The surface covered by this binder, on a PKD domain-containing protein from Natronorubrum, was made mostly of loops. Prolines and aromatic rings formed a small nonpolar patch, bordered by exposed backbone groups and by acidic side chains, several of them in the C-terminal tail. The binder was a helical miniprotein of 78 residues. All structures and binding effects described here were predicted by computation, and none was measured.

Target sequence: MWTRRTFVGTAASTAALLAGCLGDDNGDEDDDATEDNNGYDPHLDEIDDYEPVDRTGESEITIQISPDSEPAFDPDAVMVDSNTEVTWRWSDSAGEIEPVEMHSPCQWTGSDGGTSHSWTFPFEGKYVIGYSSPTVEEVTGTMFVVDPDD

Starting binder: LKKILKRIMEKIFALGYPDPEYQRYMRRLFRRFEKRLEKAGKSAKAYIAEIERIVQENRKNPQAIYAALRRLLKRIKQ

Predicted complex (target, then binder):
Amino acid sequence: MWTRRTFVGTAASTAALLAGCLGDDNGDEDDDATEDNNGYDPHLDEIDDYEPVDRTGESEITIQISPDSEPAFDPDAVMVDSNTEVTWRWSDSAGEIEPVEMHSPCQWTGSDGGTSHSWTFPFEGKYVIGYSSPTVEEVTGTMFVVDPDD
Amino acid sequence: LKKILKRIMEKIFALGYPDPEYQRYMRRLFRRFEKRLEKAGKSAKAYIAEIERIVQENRKNPQAIYAALRRLLKRIKQ
């Protein structure tokens, strides 16, 4: 009965799509996107829509959450390398963060108390992080984990 | 080179992590290893040995395998 915050492990139902993994072709090289996805889609095509603050090349970044501000996340959209240590900070010890959208096999589940949380995201993709508290309805920020060396 | 990398990748999948999203990420990662190791010349053998060491040392943690292999890929010059 637990609520909309439960990410059900419906991965078992996805096993039926494995037939597509048999593409043994040497690839059609007429598509210059050699990283074209035979089922791999980190949802990074939206980057231009968000114009994220570029923090690639940094080993660690901090995102400040001020739920009374507009936007509440600072920066509201950010781009980082894989394996960058990302730290969120907020002031209310009753507040928490959790993944709202996560377009990767990452198994991060959110904060565990306190006023800050850090995580390292190895999988490229789009992540939407939600902050909430007993007195604050959810606000969100967006993060793109990329590989700029590509 | 391509056969060796495919065999290593299949060992990773045989460790019992049948998540198709994980496998898609790993296949993309190994295509990038193939491209960079083709340019690495004599050093490719040493990098392949390091890939195998990473897989063996992290057998129980598929996310750690991916993270460590990503760091290794960044060390291989383009």

The binder met this surface with helices 2 and 4. Its Tyr22, Tyr25 and Tyr66 gathered around the target's Pro105, Pro122 and Phe123, while its Arg28, Arg32 and Arg70 formed salt bridges with the acidic border. Each trial altered the best design so far, called the reference, and was compared with it.

## Trial 1: K74R

Lys74, in binder helix 4, only grazed the target's Asp149. Its replacement by arginine was predicted to improve binding, and K74R entered the reference. The binder shifted, and Arg74 lay against the target's Pro148. The flat guanidinium group probably offered the proline ring a broader surface than lysine could.

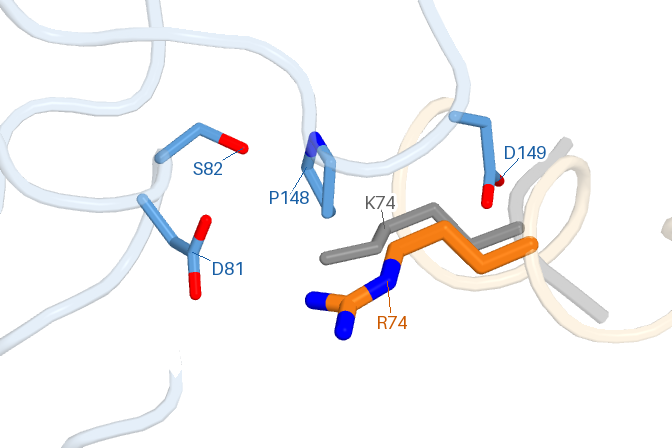
K74R near target Pro148 and Asp149, with the old side chain in gray, the new one in orange and target residues in blue. These views use one predicted model apiece and draw its polar contacts as dashes; the text follows the consensus of the predictions, so the two can differ.

## Trial 2: E21H

Histidine replaced Glu21 of binder helix 2, which had rested on the target's Ser104 and Pro105 and hydrogen-bonded to the Ser104 backbone. Predicted affinity fell sharply, and the glutamate was kept. The variant could not be placed reliably on the target. A shorter, stiffer side chain may have been unable to reproduce the backbone bond.

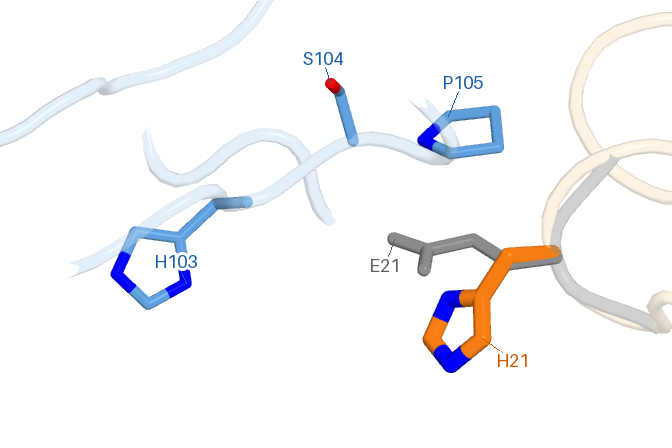
E21H beside target His103, Ser104 and Pro105.

## Trial 3: D19K and Y22R

Two binder residues became basic: Asp19, a loop residue that brushed the target's Pro105, and Tyr22, which lay on Pro105 and Phe123 from helix 2. The pair was strongly disfavored by the calculation, and neither replacement was retained. No dependable complex emerged. Placing a charge on the nonpolar patch was a plausible cause, but the two effects could not be separated.

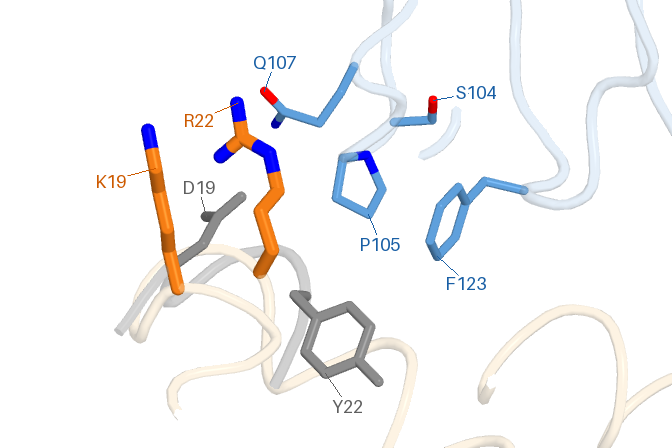
D19K and Y22R with target Pro105, Gln107 and Phe123.

## Trial 4: Y25M

Methionine took the place of the binder's Tyr25. This helix 2 residue had nestled among the target's Tyr40, Ser104, Pro105, Phe123 and Glu124, hydrogen-bonding to the backbone of His103 and Glu124. The replacement was predicted to be severely damaging, so the reference stood. The variant's position was uncertain. Methionine preserved nonpolar character, but presumably could not stand in for a rigid ring tipped with a hydroxyl.

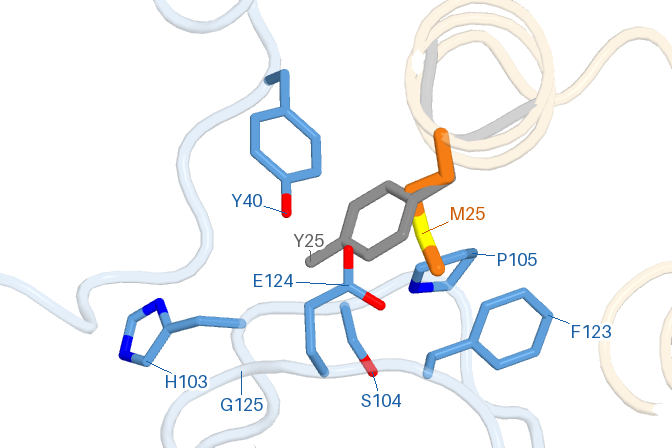
Y25M among target Tyr40, His103, Pro105, Phe123 and Glu124.

## Trial 5: Y25R

The same binder tyrosine, with its ring contacts and backbone bonds, was exchanged for arginine. This variant was far inferior by the score and was set aside. No binding mode was well defined. Although arginine has a planar end and donates hydrogen bonds, its charge was probably costly to bury beside the target's Pro105 and Phe123.

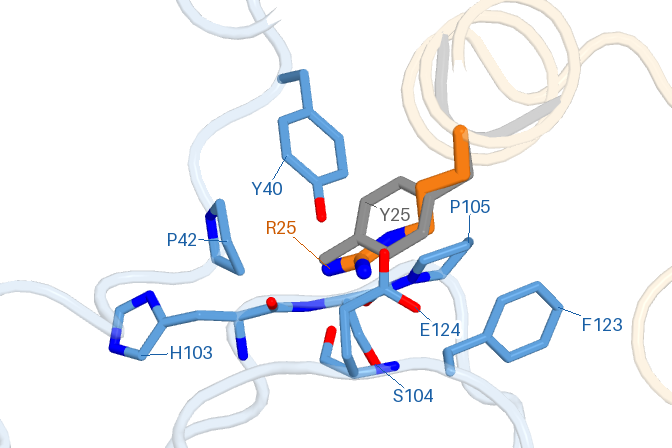
Y25R with target Tyr40, Pro42, Pro105 and Phe123.

## Trial 6: Y25K

Lysine was tried at binder position 25, where tyrosine had touched the target's acidic Glu124 as well as the nonpolar patch. Predicted affinity dropped steeply, and Tyr25 stayed. The calculation yielded no trustworthy arrangement. A possible charge pair with Glu124 apparently could not repay the loss of the ring and its hydrogen bonds.

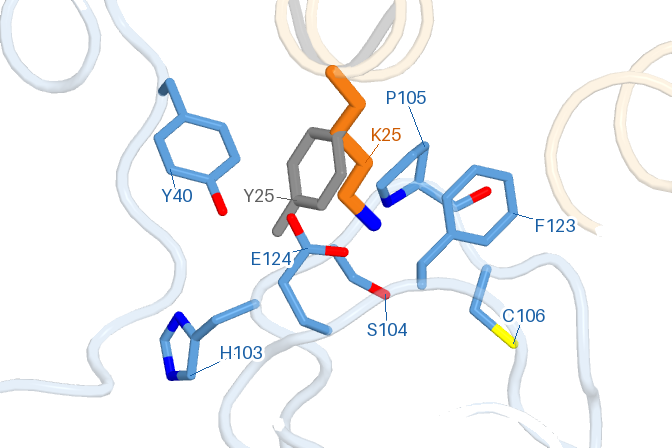
Y25K with target Tyr40, Pro105, Phe123 and Glu124.

## Trial 7: D19Y

The binder's loop residue Asp19, in marginal contact with the target's Pro105, became tyrosine. The change was predicted to impair binding greatly and was dropped. The binder could not be located with confidence, and the slight original contact did not explain so large an effect. Aspartate may have helped to shape the loop leading into helix 2.

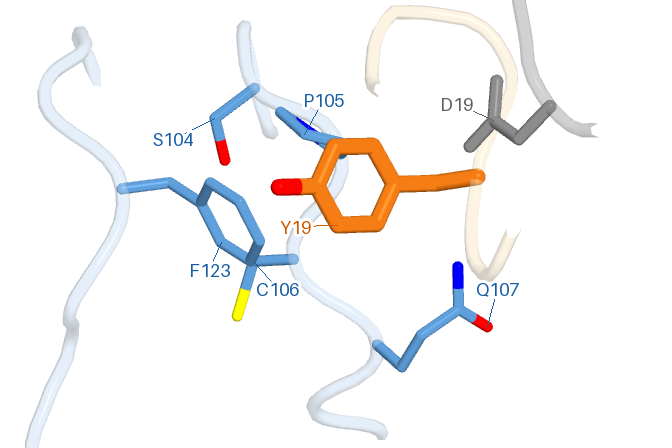
D19Y near target Ser104, Pro105 and Gln107.

## Trial 8: Y22L

Leucine replaced the binder's Tyr22, whose ring had leaned on the target's Pro105 and Phe123. The variant was inferior by the score, and tyrosine was retained. Leu22 reached the same two residues, with the binder repositioned. An aliphatic group thus seemed able to occupy the site, though it probably matched the two rings less well than an aromatic face did.

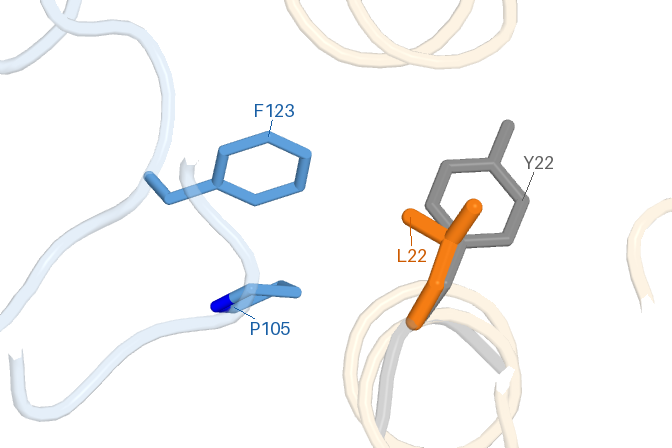
Y22L against target Pro105 and Phe123.

## Trial 9: R71D

Arg71 of binder helix 4, which scarcely reached the target's Asn83, was changed to aspartate. Predicted affinity rose, and R71D joined K74R in the reference. Asp71 formed a hydrogen bond with Asn83. As the binder resettled, its Arg24 came against the target's Tyr40, and its Arg70 traded a salt bridge with Asp147 for hydrogen bonds to Ser82 and Asn83. Despite the target's overall acidity, the local partner was a neutral amide, which a short hydrogen-bond acceptor appeared to suit.

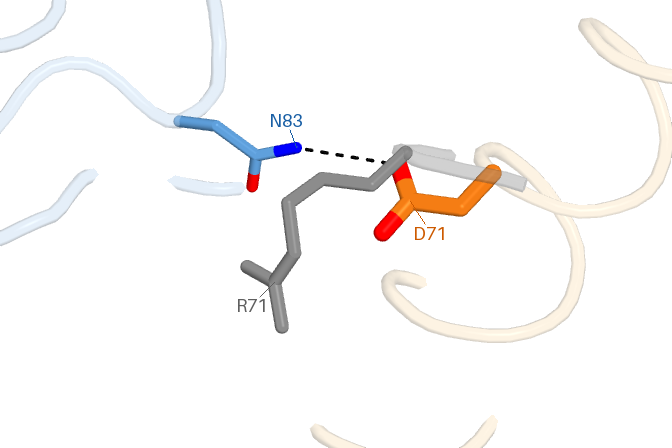
R71D beside target Asn83.

## Trial 10: R70E

Glutamate replaced the binder's Arg70, which had touched the target's Asp147 and hydrogen-bonded to Ser82, Asn83 and the Pro122 backbone. This charge reversal was heavily disfavored by the calculation, leaving the reference unchanged. No reliable complex was obtained. Repulsion was a likely cause, since the new carboxylate would have sat near the target's Glu124 and Asp147.

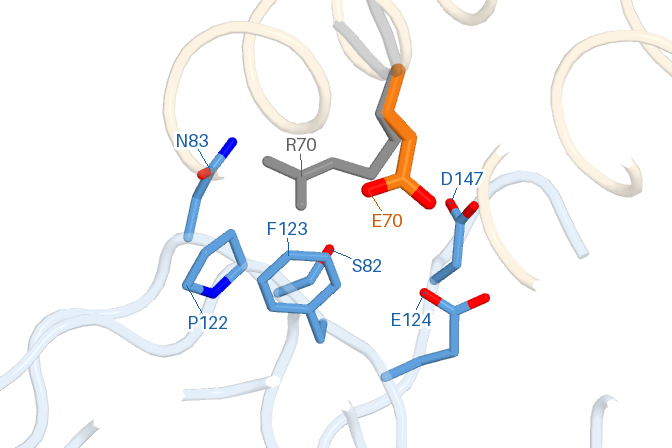
R70E with target Ser82, Asn83, Glu124 and Asp147.

## Trial 11: R32Y

Arg32 of binder helix 2 had formed salt bridges with the target's Asp147, Asp149 and Asp150, and a hydrogen bond to the Asp149 backbone. Its replacement by tyrosine was predicted to be highly damaging and was not adopted. The bound geometry remained unresolved. A neutral phenol presumably could not hold this cluster of carboxylates as a cation had.

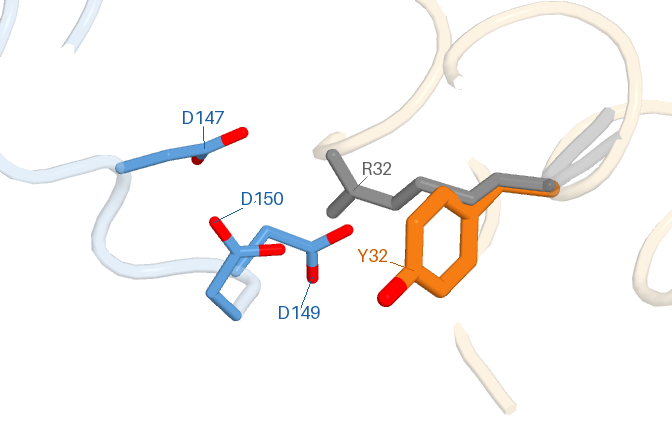
R32Y facing target Asp147, Asp149 and Asp150.

## Trial 12: E21F

Phenylalanine was substituted for the binder's Glu21, which still lay along the target's Ser104 and Pro105 and bonded to the Ser104 backbone. Predicted affinity fell by a wide margin, and Glu21 remained. There was no credible placement for the variant. Together with E21H, this suggested that the site rewarded a flexible hydrogen-bond acceptor more than a ring next to the proline.

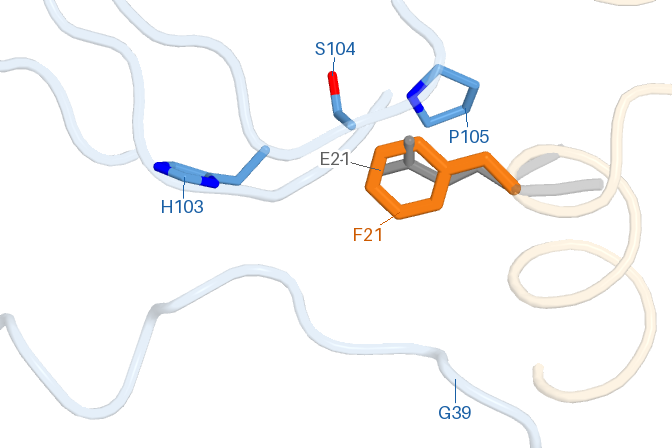
E21F near target Gly39, Ser104 and Pro105.

## Trial 13: R70L

Leucine replaced the binder's Arg70, which had bonded to the target's Ser82, Asn83 and Pro122 backbone and rested on Asp147. The replacement was predicted to be advantageous and was carried forward. Leu70 only skimmed those residues, but the binder moved. Its Gln63 gained a hydrogen bond to the target's Pro105 backbone and a contact with Cys106, and its Ala67 backbone bonded to Asn83. Meanwhile, binder Arg24 left Tyr40, and Arg32 lost its salt bridge to Asp149.

The benefit may therefore have come from a better seating of helix 4. Arginine's own bonds were dispensable, which supported the idea that R70E had suffered from its negative charge.

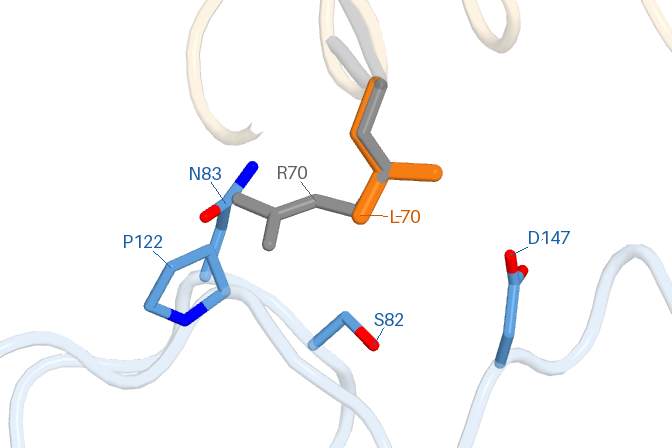
R70L with target Ser82, Asn83, Pro122 and Asp147.

## Trial 14: Y25K

Lysine was tested at binder position 25 in the updated reference, where tyrosine still occupied the nonpolar patch and bonded to the target's His103 and Glu124 backbone. The variant was again far inferior by the score and was discarded. Its orientation could not be established. The changes in helix 4 had evidently not eased the dependence on Tyr25.

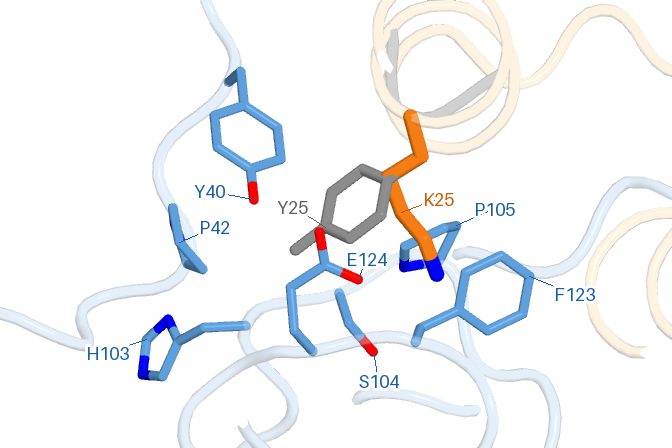
Y25K among target Tyr40, His103, Pro105, Phe123 and Glu124.

## Trial 15: D71N and R74H

Two residues of binder helix 4 changed together. Asp71 had hydrogen-bonded to the target's Asn83, while Arg74 by now bonded to the Ser82 backbone, paired with Asp147 and lay on Pro148. The double replacement was favored by the calculation and became the reference. In a shifted complex, Asn71 kept the bond to Asn83, and His74 hydrogen-bonded to Asp147 while contacting Pro148 and Asp149. The binder's Gln78 gained a hydrogen bond to Asp149. Removing a negative charge near an acidic surface may have helped, as may fitting a compact ring against the tail, but neither replacement was tested alone.

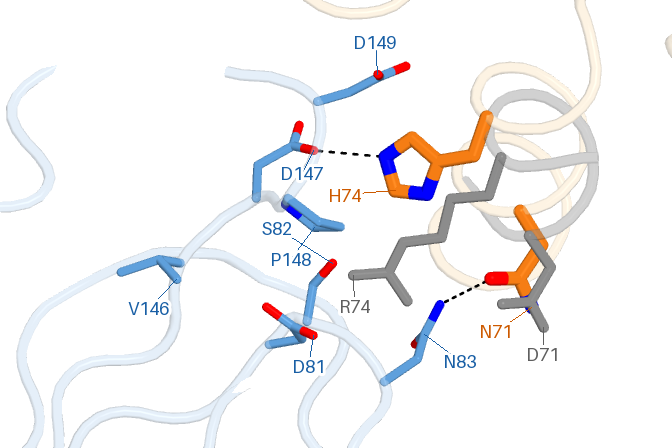
D71N and R74H with target Asn83, Asp147, Pro148 and Asp149.

## Trial 16: R28Y

Tyrosine replaced Arg28 of binder helix 2, which had rested against and hydrogen-bonded to the target's Tyr40 while forming salt bridges with Glu124 and Asp150. The replacement was predicted to impair binding severely, and arginine was kept. No convincing complex was found. Tyrosine might have met the Tyr40 ring, but the loss of both charge pairs probably outweighed any such contact.

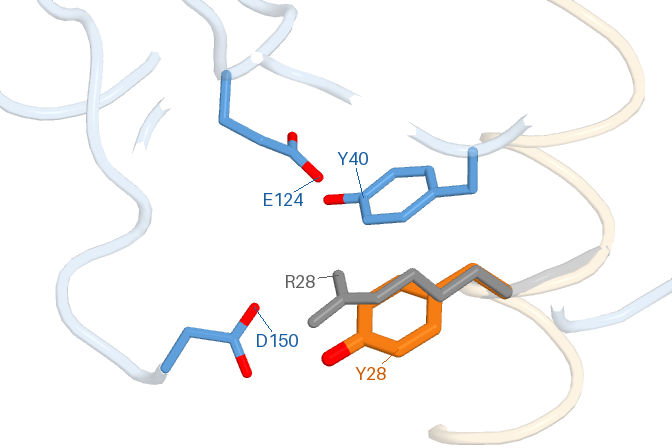
R28Y beside target Tyr40, Glu124 and Asp150.

## The resulting design

The best design was the reference from trial 15. It differed from the start by R70L, R71N and K74H, and was far superior to it by the score, with a confidently predicted interface.

Final binder: LKKILKRIMEKIFALGYPDPEYQRYMRRLFRRFEKRLEKAGKSAKAYIAEIERIVQENRKNPQAIYAALLNLLHRIKQ

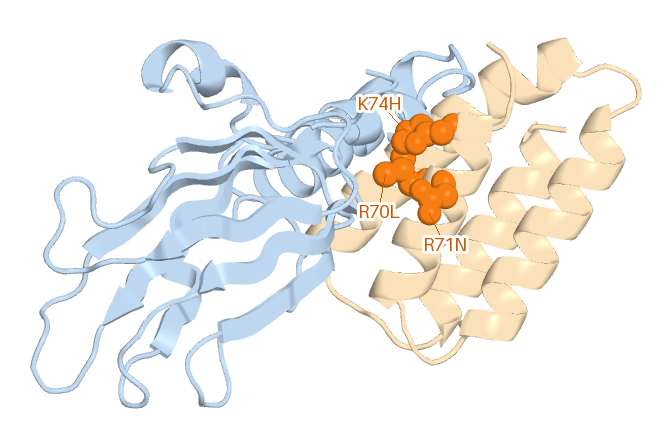
The whole final complex, with the target in pale blue, the binder in pale orange and the side chains that differ from the start as orange spheres.

The predictions favored a binder with aromatic rings on the target's nonpolar patch and cations along its acidic border. On helix 2, this meant tyrosine at position 25 to combine packing with backbone hydrogen bonds, tyrosine over leucine at 22, glutamate at 21 for the target's Ser104 backbone, and arginines at 28 and 32 for Glu124 and the tail aspartates. Flexible or charged substitutes at 25 and rings at 19, 21, 28 or 32 were strongly disfavored.

On helix 4, the binder's Gln63, Tyr66 and Ala67 contacted the region around the target's Pro122 and Phe123, though they were never varied. Further along, the predictions favored smaller, largely neutral side chains over long cations: leucine at 70, where an acid was best avoided, a short hydrogen-bonding partner for the target's Asn83 at 71, and, together with Asn71, histidine at 74 against the tail.